# Redesigning a Minibinder for a DUF1857-Domain Protein, Step by Step

The target is a DUF1857-domain-containing protein from the fungus Mycena.

Target sequence: MSSAFAATRPVNPPDAQPVLTEKHLWQGLEYRARNPALFLPNVPASKLITDGGNKIVQELTVENEERTETEVLTETIQAHPSTIMYHDVSNGLRIVTVMSRGAAGELLLTFSFANRELPASKPKPTPEEENARLGKVLEKTIAMFREMVSEGKL

Starting binder sequence: SKQTAEEFRKEFFEKNKGKDYSPEELNKKFIEALQKFFENNGKKIEKPHLELFKEVFLRKAKKLDKSKDKEEGWKKFEKDMKLYDKSLEKLLQ

Folding the sequences together gives this model.
Amino acid sequence: MSSAFAATRPVNPPDAQPVLTEKHLWQGLEYRARNPALFLPNVPASKLITDGGNKIVQELTVENEERTETEVLTETIQAHPSTIMYHDVSNGLRIVTVMSRGAAGELLLTFSFANRELPASKPKPTPEEENARLGKVLEKTIAMFREMVSEGKL
Amino acid sequence: SKQTAEEFRKEFFEKNKGKDYSPEELNKKFIEALQKFFENNGKKIEKPHLELFKEVFLRKAKKLDKSKDKEEGWKKFEKDMKLYDKSLEKLLQ
């Protein structure tokens, strides 16, 4: 059984400091793309194979909670600066990251996935559960970018 | 006085080998030691990365707790954590 979902969070919620610019956000996404082990708890290691700037191929060492073994997967990333980033993983998982703006001009970040394998032994999560889970991933990612800006790393 | 991520990991796992800690107790000790590791290197590990490693370590500590062979499980736990040495070194830069 496979699933797909997308979630959006504001980049700069009320009282956010420092305020992340569009440039900060994109630079953060470029950093995350090349350093997944600093962002993803189930990816202990990665190895860049090629880095063409807007096209990256890398190996991911991935842990599965249901299996006792790690897997090495290939990820291809295609980036369109300041707009959208595609991640295609060799196990069929597809992730799309989108920078956009709401009606008031506020900066938004969307993570989406398709072809995510669901364990047959577990009930399918509700949309509310998926939004909460993926929303936490978004919020943690944005918090990491904000901290990097505070440290002068972005 | 600078300690590498590899030295930190080996010291932590040797020091706590054979102790009867719950996964939560072991994780608390790991996080305290990790903070000191960064401090001893003249750095501070920031909250988002601290929470990342807290989640990673706790998940593995729970897996060890369910292991039938504790000695083998402890060795595998350290081997799995070795994969993060490079990430920790990067955060120290």

Every structure and every verdict below is computed, a model's reading of the interface and not a laboratory measurement.

## 1. L52R

What happens when Leu52, in the binder's third helix, becomes arginine, a longer and positively charged residue?

The mutation is disfavored by the calculation, so the starting design remains the reference, the design each mutation is compared with. The binder's Leu52 packs against the target's Leu38, Phe39, Pro41 and Met144. Arg52 keeps only the Leu38 packing, though its side chain gains hydrogen bonds to the backbone of the target's Ala37, Leu40 and Val43. The likely reason is that a charged side chain suits this greasy patch poorly, and the new hydrogen bonds do not make up for it.

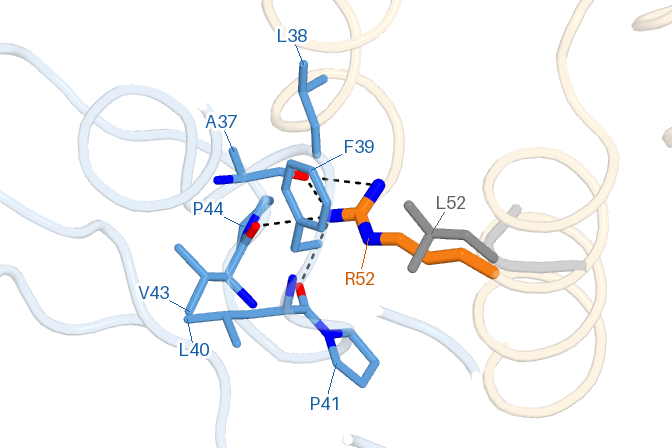
L52R in close-up, with the old side chain in gray, the new one in orange and the target's Ala37, Leu38, Phe39, Leu40, Pro41, Val43 and Pro44 in blue. Here and below, any dashes link polar atoms that lie close in one sampled model; some don't hold up in repeat predictions, and the text doesn't count them.

## 2. D80S

Asp80 sits in the binder's fourth helix. What does replacing it with serine, small and uncharged, do?

The modelled interaction stays about the same, and the reference keeps Asp80. That aspartate lies near the target's Glu63, two negative charges close together. Ser80 removes the clash of charge but makes only slight contact with Glu63. Elsewhere, the binder's Lys63 and Tyr84 pick up hydrogen bonds, to the backbone of the target's Glu65 and to Glu63. Relieving the repulsion seems to be worth little here, perhaps because serine offers little in its place.

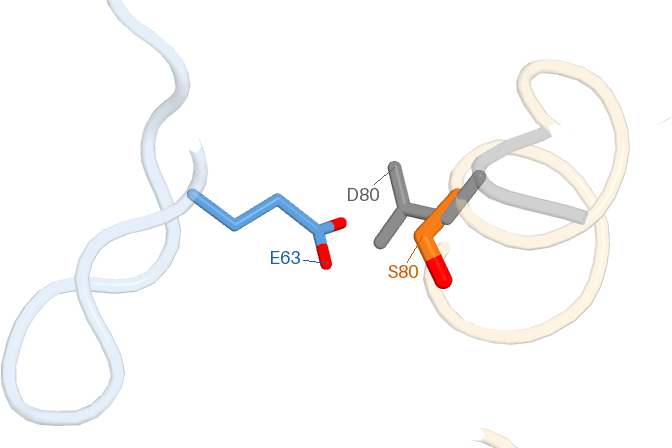
D80S in close-up, with the target's Glu63.

## 3. L91Q

Near the end of the binder's fourth helix is Leu91. How does glutamine, similar in length but polar, do there?

It does worse: the modelled interaction gets weaker, and the reference is unchanged. Both the old leucine and the new glutamine pack on the target's Leu38, so the contact survives in name. A polar side chain is probably a poorer partner for a leucine. The surroundings shift too: the binder's Pro48 loses its packing on the target's Ala143, while the binder's Lys60 and Lys63 gain salt bridges with the target's Glu65, evidently without compensating.

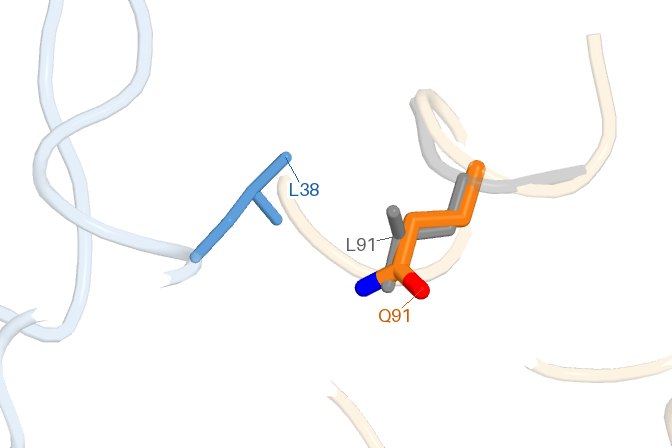
L91Q in close-up, with the old binder laid onto the new pose and the target's Leu38 shown.

## 4. L52E

Back at Leu52 in the third helix, what if the new residue is glutamate, which carries a negative charge?

The calculation strongly disfavors this one, and Leu52 stays in the reference. The leucine's packing on the target's Leu38, Phe39, Pro41 and Met144 has no dependable replacement, because the model cannot settle on a reliable placement for the mutant. As with arginine, the probable trouble is a charge set among nonpolar neighbors.

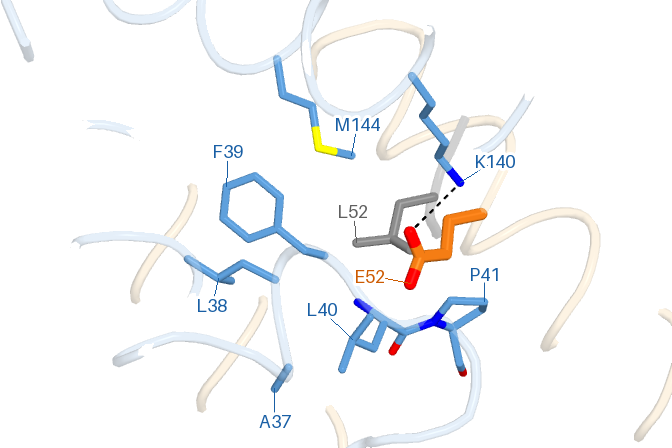
L52E in close-up, with the target's Ala37, Leu38, Phe39, Leu40, Pro41, Lys140 and Met144.

## 5. R59L

Arg59 lies further along the binder's third helix. What follows from swapping it for leucine, which is nonpolar and uncharged?

The modelled interaction gets weaker, and the mutation is not kept. Arg59 packs on the target's Glu65 and forms a salt bridge with it. Leu59 gives up both and packs on the target's Arg67 instead, while the binder's Lys63 comes to pack on the target's Thr68. Losing a positive charge opposite a glutamate is the plausible cost.

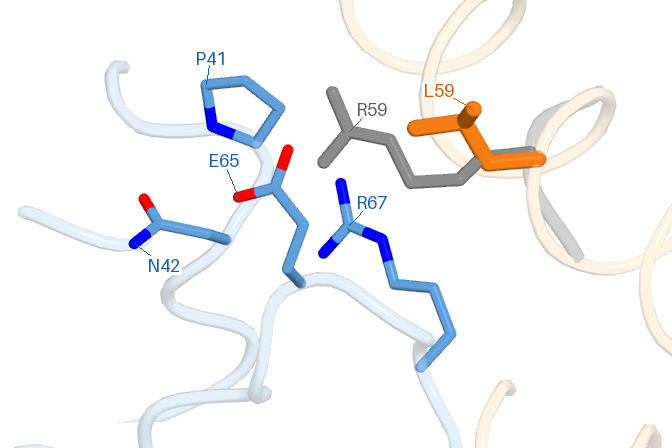
R59L in close-up, with the target's Pro41, Asn42, Glu65 and Arg67.

## 6. L52A/V56F

Two residues one turn apart in the third helix change together: Leu52 shrinks to alanine and Val56 grows to phenylalanine. Does the pair trade places well?

No, the drop is large, and neither mutation is carried forward. In the reference, the binder's Leu52 packs on the target's Leu38, Phe39, Pro41 and Met144, and its Val56 packs on Pro41. With both changed, the model finds no trustworthy arrangement for either side chain. Alanine may be too small to fill leucine's place, or phenylalanine too bulky for valine's; the pair cannot say which matters more.

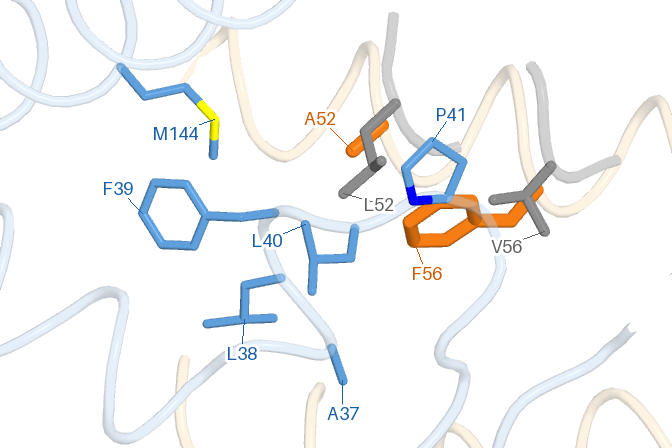
L52A/V56F in close-up, with the target's Ala37, Leu38, Phe39, Leu40, Pro41 and Met144.

## 7. E55Y

What does tyrosine do in place of Glu55, a charged residue on the binder's third helix?

Almost nothing changes in the prediction, so the reference keeps its glutamate. Glu55 packs on the target's Pro41 and forms a salt bridge with the target's Lys140. Tyr55 keeps the first contact and loses the second. An aromatic ring packs readily on proline, which may offset the lost charge pairing.

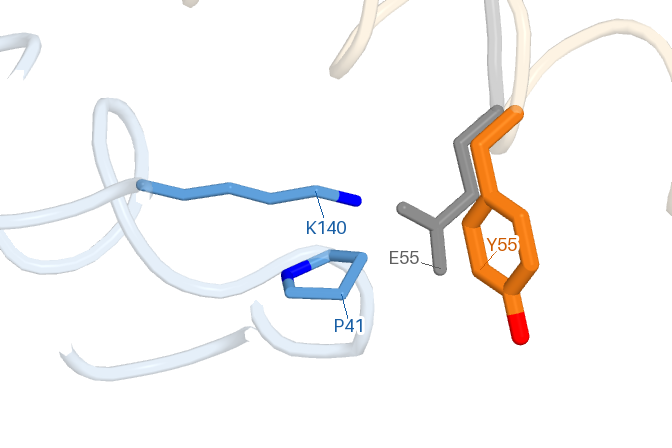
E55Y in close-up, with the target's Pro41 and Lys140.

## 8. R59K

Arg59 comes up again, this time replaced by lysine, which has the same charge on a different side chain. How does it compare?

The two come out about level, and arginine stays in the reference. The binder's Arg59 both packs on the target's Glu65 and forms a salt bridge with it; Lys59 keeps the salt bridge without the packing. Set beside the weaker result for leucine, this suggests that positive charge matters more at this position than the exact side chain carrying it.

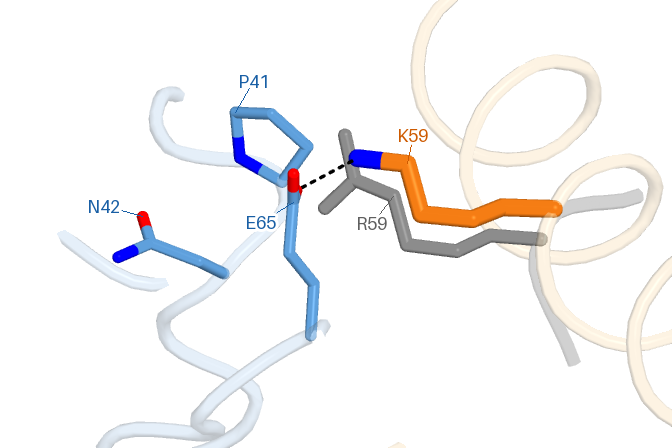
R59K in close-up, with the target's Pro41, Asn42 and Glu65.

## 9. L91Y

If Leu91 in the fourth helix becomes tyrosine, large and aromatic, where does the prediction go?

It holds roughly steady, and the reference does not change. The leucine's packing on the target's Leu38 gives way to light contact with the target's Leu38, Glu151 and Lys153. Meanwhile the side chain of the binder's His49 gains a hydrogen bond to Leu38's backbone. Tyrosine keeps a large nonpolar surface that glutamine lacks, which may be why it fares better here than glutamine did.

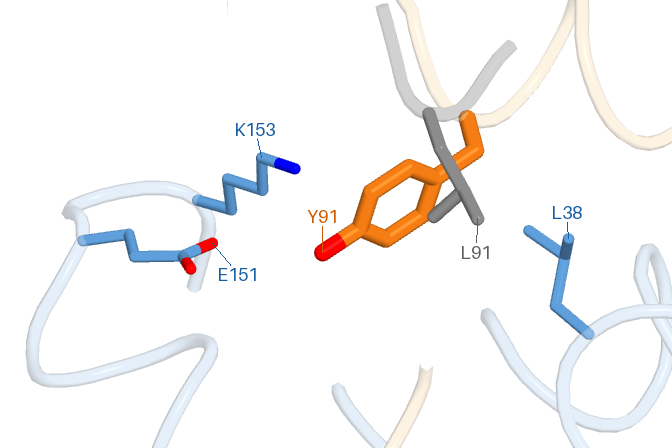
L91Y in close-up, with the target's Leu38, Glu151 and Lys153.

## 10. L83M

Leu83, in the binder's fourth helix, gives way to methionine, another nonpolar residue but a more flexible one. Does the interface notice?

Hardly: the mutation is neither favored nor disfavored, and leucine stays. Both residues pack on the target's Pro44. They are alike in size and greasiness, so a near-tie is unsurprising.

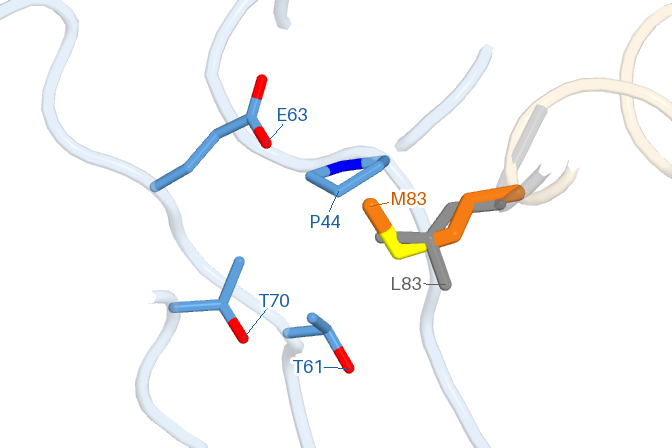
L83M in close-up, with the target's Pro44, Thr61, Glu63 and Thr70.

## 11. K76L

What if Lys76, in the fourth helix, loses its charge and becomes leucine?

The modelled interaction is about as strong as before, and the reference keeps the lysine. Lys76 has only a faint contact with the target's Thr68, and Leu76 has no lasting contact with the target at all. With so little at stake in this pose, little is lost. The binder's Tyr84 gains a hydrogen bond to the target's Glu63, with no visible benefit to the outcome.

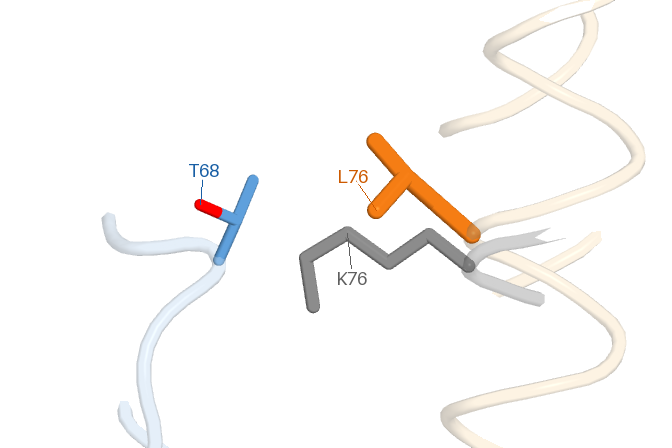
K76L in close-up, with the target's Thr68.

## 12. P48Y

Pro48 sits in the binder's third helix. What does a tyrosine bring there?

It brings new contacts but no clear change in the prediction, and proline remains in the reference. Pro48 packs on the target's Ala143 and Met144; Tyr48 reaches Met144, Glu147 and Met148. The binder's Glu46 also gains a salt bridge with the target's Lys153, while the binder's Leu52 loses its packing on Met144. That loss may cancel some of the gains.

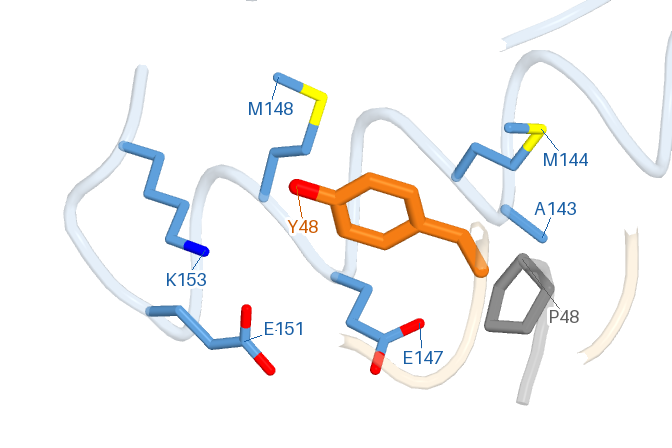
P48Y in close-up, with the target's Ala143, Met144, Glu147, Met148, Glu151 and Lys153.

## 13. L52R/V56A

Arginine returns at position 52, now with Val56 trimmed to alanine beside it. Does the smaller neighbor alter the picture?

The pair is disfavored by the calculation, and both original residues stay. Arg52 again makes hydrogen bonds to the backbone of the target's Ala37, Leu40 and Val43, and this time packs on Leu38, Phe39 and Pro41 as well. It still lacks leucine's contact with Met144, and Ala56 only grazes Pro41, where Val56 packs. The charge in a greasy patch remains the likeliest problem, though the pair does not separate the two mutations.

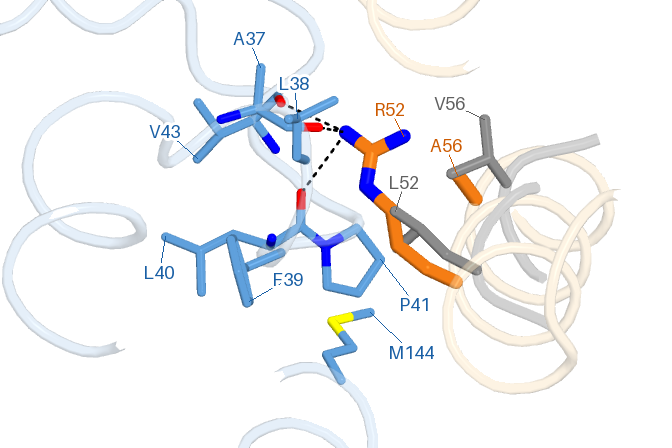
L52R/V56A in close-up, with the target's Ala37, Leu38, Phe39, Leu40, Pro41, Val43 and Met144.

## 14. S87A

Ser87, in the binder's fourth helix, differs from alanine by a single hydroxyl group. What does removing it do?

The calculation favors the mutation, and S87A enters the reference. Yet the direct contacts hardly explain it: serine and alanine alike touch the target's Ala37, Leu38 and Pro44 only lightly. Alanine may simply suit these nonpolar neighbors better. Hydrogen bonds also appear from the binder's His49 to the backbone of Leu38 and from its Tyr84 to the target's Glu63, but each has turned up before in mutants that gain nothing.

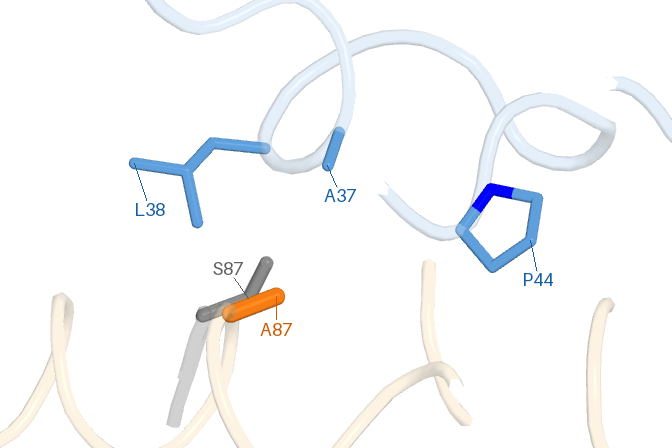
S87A in close-up, with the target's Ala37, Leu38 and Pro44.

## 15. Y84R

With Ala87 now in place, what does arginine do at position 84, also in the fourth helix, where the reference has tyrosine?

The modelled interaction gets stronger, and Y84R joins S87A in the reference. Both residues hydrogen-bond to the backbone of the target's Pro41 and pack on Pro44. The difference lies at the target's Glu63, where tyrosine's hydrogen bond becomes a salt bridge with arginine. The binder's Arg59 gives up its own contacts with Pro41's backbone and Glu63. A positive charge facing a glutamate is the natural explanation for the net gain.

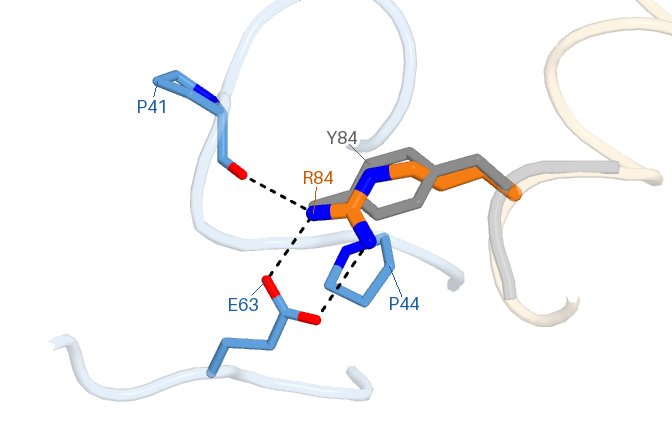
Y84R in close-up, with the target's Pro41, Pro44 and Glu63.

## 16. E55V

Glu55 in the third helix is changed once more, to valine, which is smaller and nonpolar. What is the effect?

There is no clear effect, and glutamate stays. Its packing on the target's Pro41 fades to a light touch in Val55, and its salt bridge with the target's Lys140 disappears. Since tyrosine also loses that salt bridge at no clear cost, the charge pair seems to contribute little to the prediction.

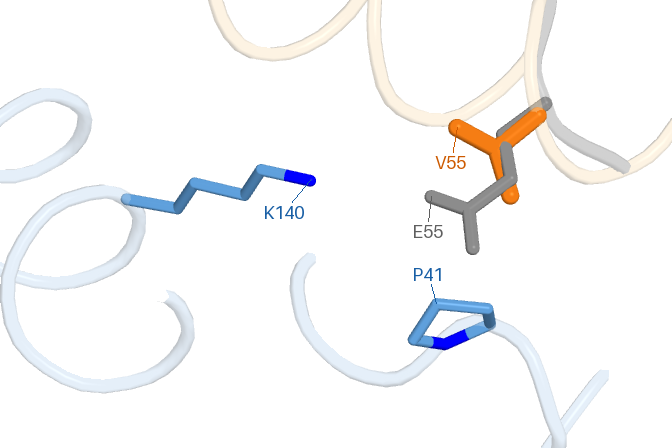
E55V in close-up, with the target's Pro41 and Lys140.

## 17. K63W

Lys63, in the binder's third helix, becomes tryptophan, the largest aromatic residue. Does the extra surface find a use?

Not noticeably: the prediction is about level, and the lysine remains. Lys63 lightly touches the target's Arg67, and Trp63 touches Thr68 just as lightly. Nearby, the binder's Lys60 gains a hydrogen bond to Arg67's backbone, but the binder's Arg59 moves against Arg67, positive beside positive. Size alone seems to add little where there is not much to pack against.

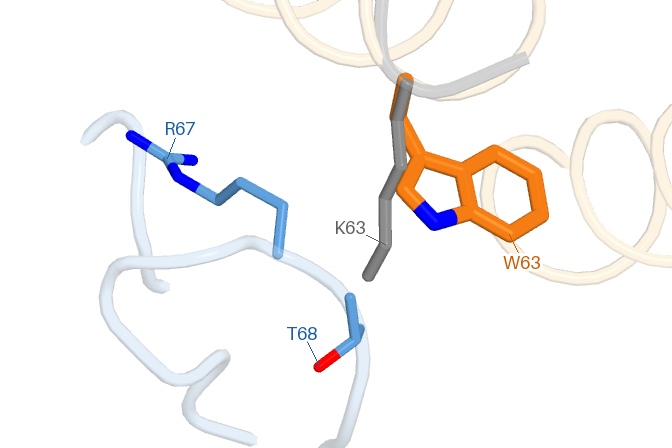
K63W in close-up, with the target's Arg67 and Thr68.

## 18. E46S/P48S

Glu46, in a loop, and Pro48, in the third helix, both become serine. What do two small, uncharged residues do here?

They are favored together, and both enter the reference. Glu46 packs on the target's Glu147 and Glu151 despite sharing their negative charge; Ser46 instead hydrogen-bonds to Glu147. Pro48 packs on the target's Met144 and Glu147, while Ser48 keeps Met144 and hydrogen-bonds to Glu147 through both its backbone and its side chain. Swapping repulsion for hydrogen bonds probably helps, but nothing here shows how much each serine contributes.

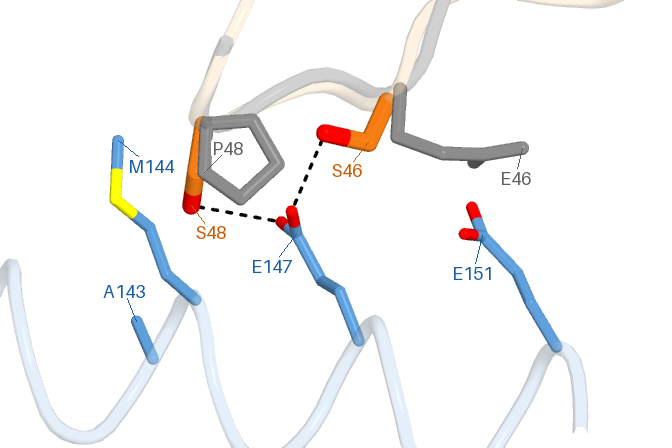
P48S/E46S in close-up, with the target's Ala143, Met144, Glu147 and Glu151.

The best design overall is this last reference, carrying E46S, P48S, Y84R and S87A. Its predicted interaction is much stronger than that of the starting design.

Final binder sequence: SKQTAEEFRKEFFEKNKGKDYSPEELNKKFIEALQKFFENNGKKISKSHLELFKEVFLRKAKKLDKSKDKEEGWKKFEKDMKLRDKALEKLLQ

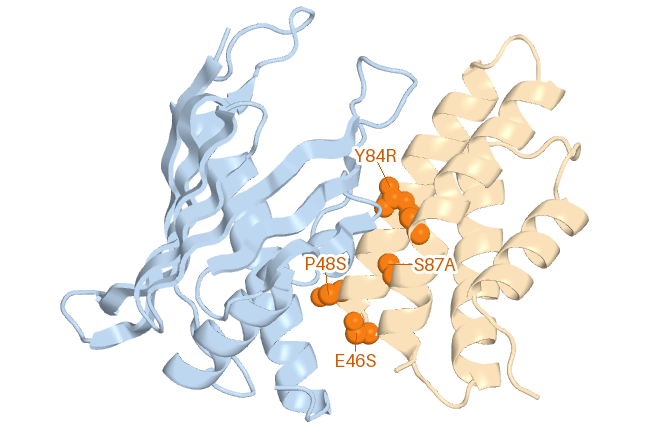
The whole final complex, with the target in pale blue, the binder in pale orange and the side chains that differ from the start as orange spheres.

## What does this target want from a binder?

Above all, the predictions favor a greasy side chain at binder position 52, set among the target's Leu38, Phe39, Pro41 and Met144. Leucine serves there; arginine and glutamate do not, and alanine fails in the one pair that tests it. Val56, beside it on Pro41, changes only in pairs, so its own weight is unsettled. At 91, against Leu38, leucine or tyrosine is preferred to glutamine, and at 83, against Pro44, leucine and methionine do equally well.

Around this core, the target shows acidic residues, and the predictions favor answering them with positive charge or hydrogen bonds. Arginine at 84 pairs with Glu63, and either arginine or lysine at 59 can pair with Glu65, where leucine does worse. Near Glu147 and Glu151, serines at 46 and 48 improve on glutamate and proline as a pair, while tyrosine at 48 alone gives no clear gain. Alanine at 87 is also favored, for reasons the contacts leave mostly open.

Positions 55, 63, 76 and 80 tolerate the changes tried, so they look less decisive. What the predictions advise against is charge in the greasy patch around position 52, and trusting a new contact for its own sake: several mutations gain hydrogen bonds or salt bridges and still come out level or worse.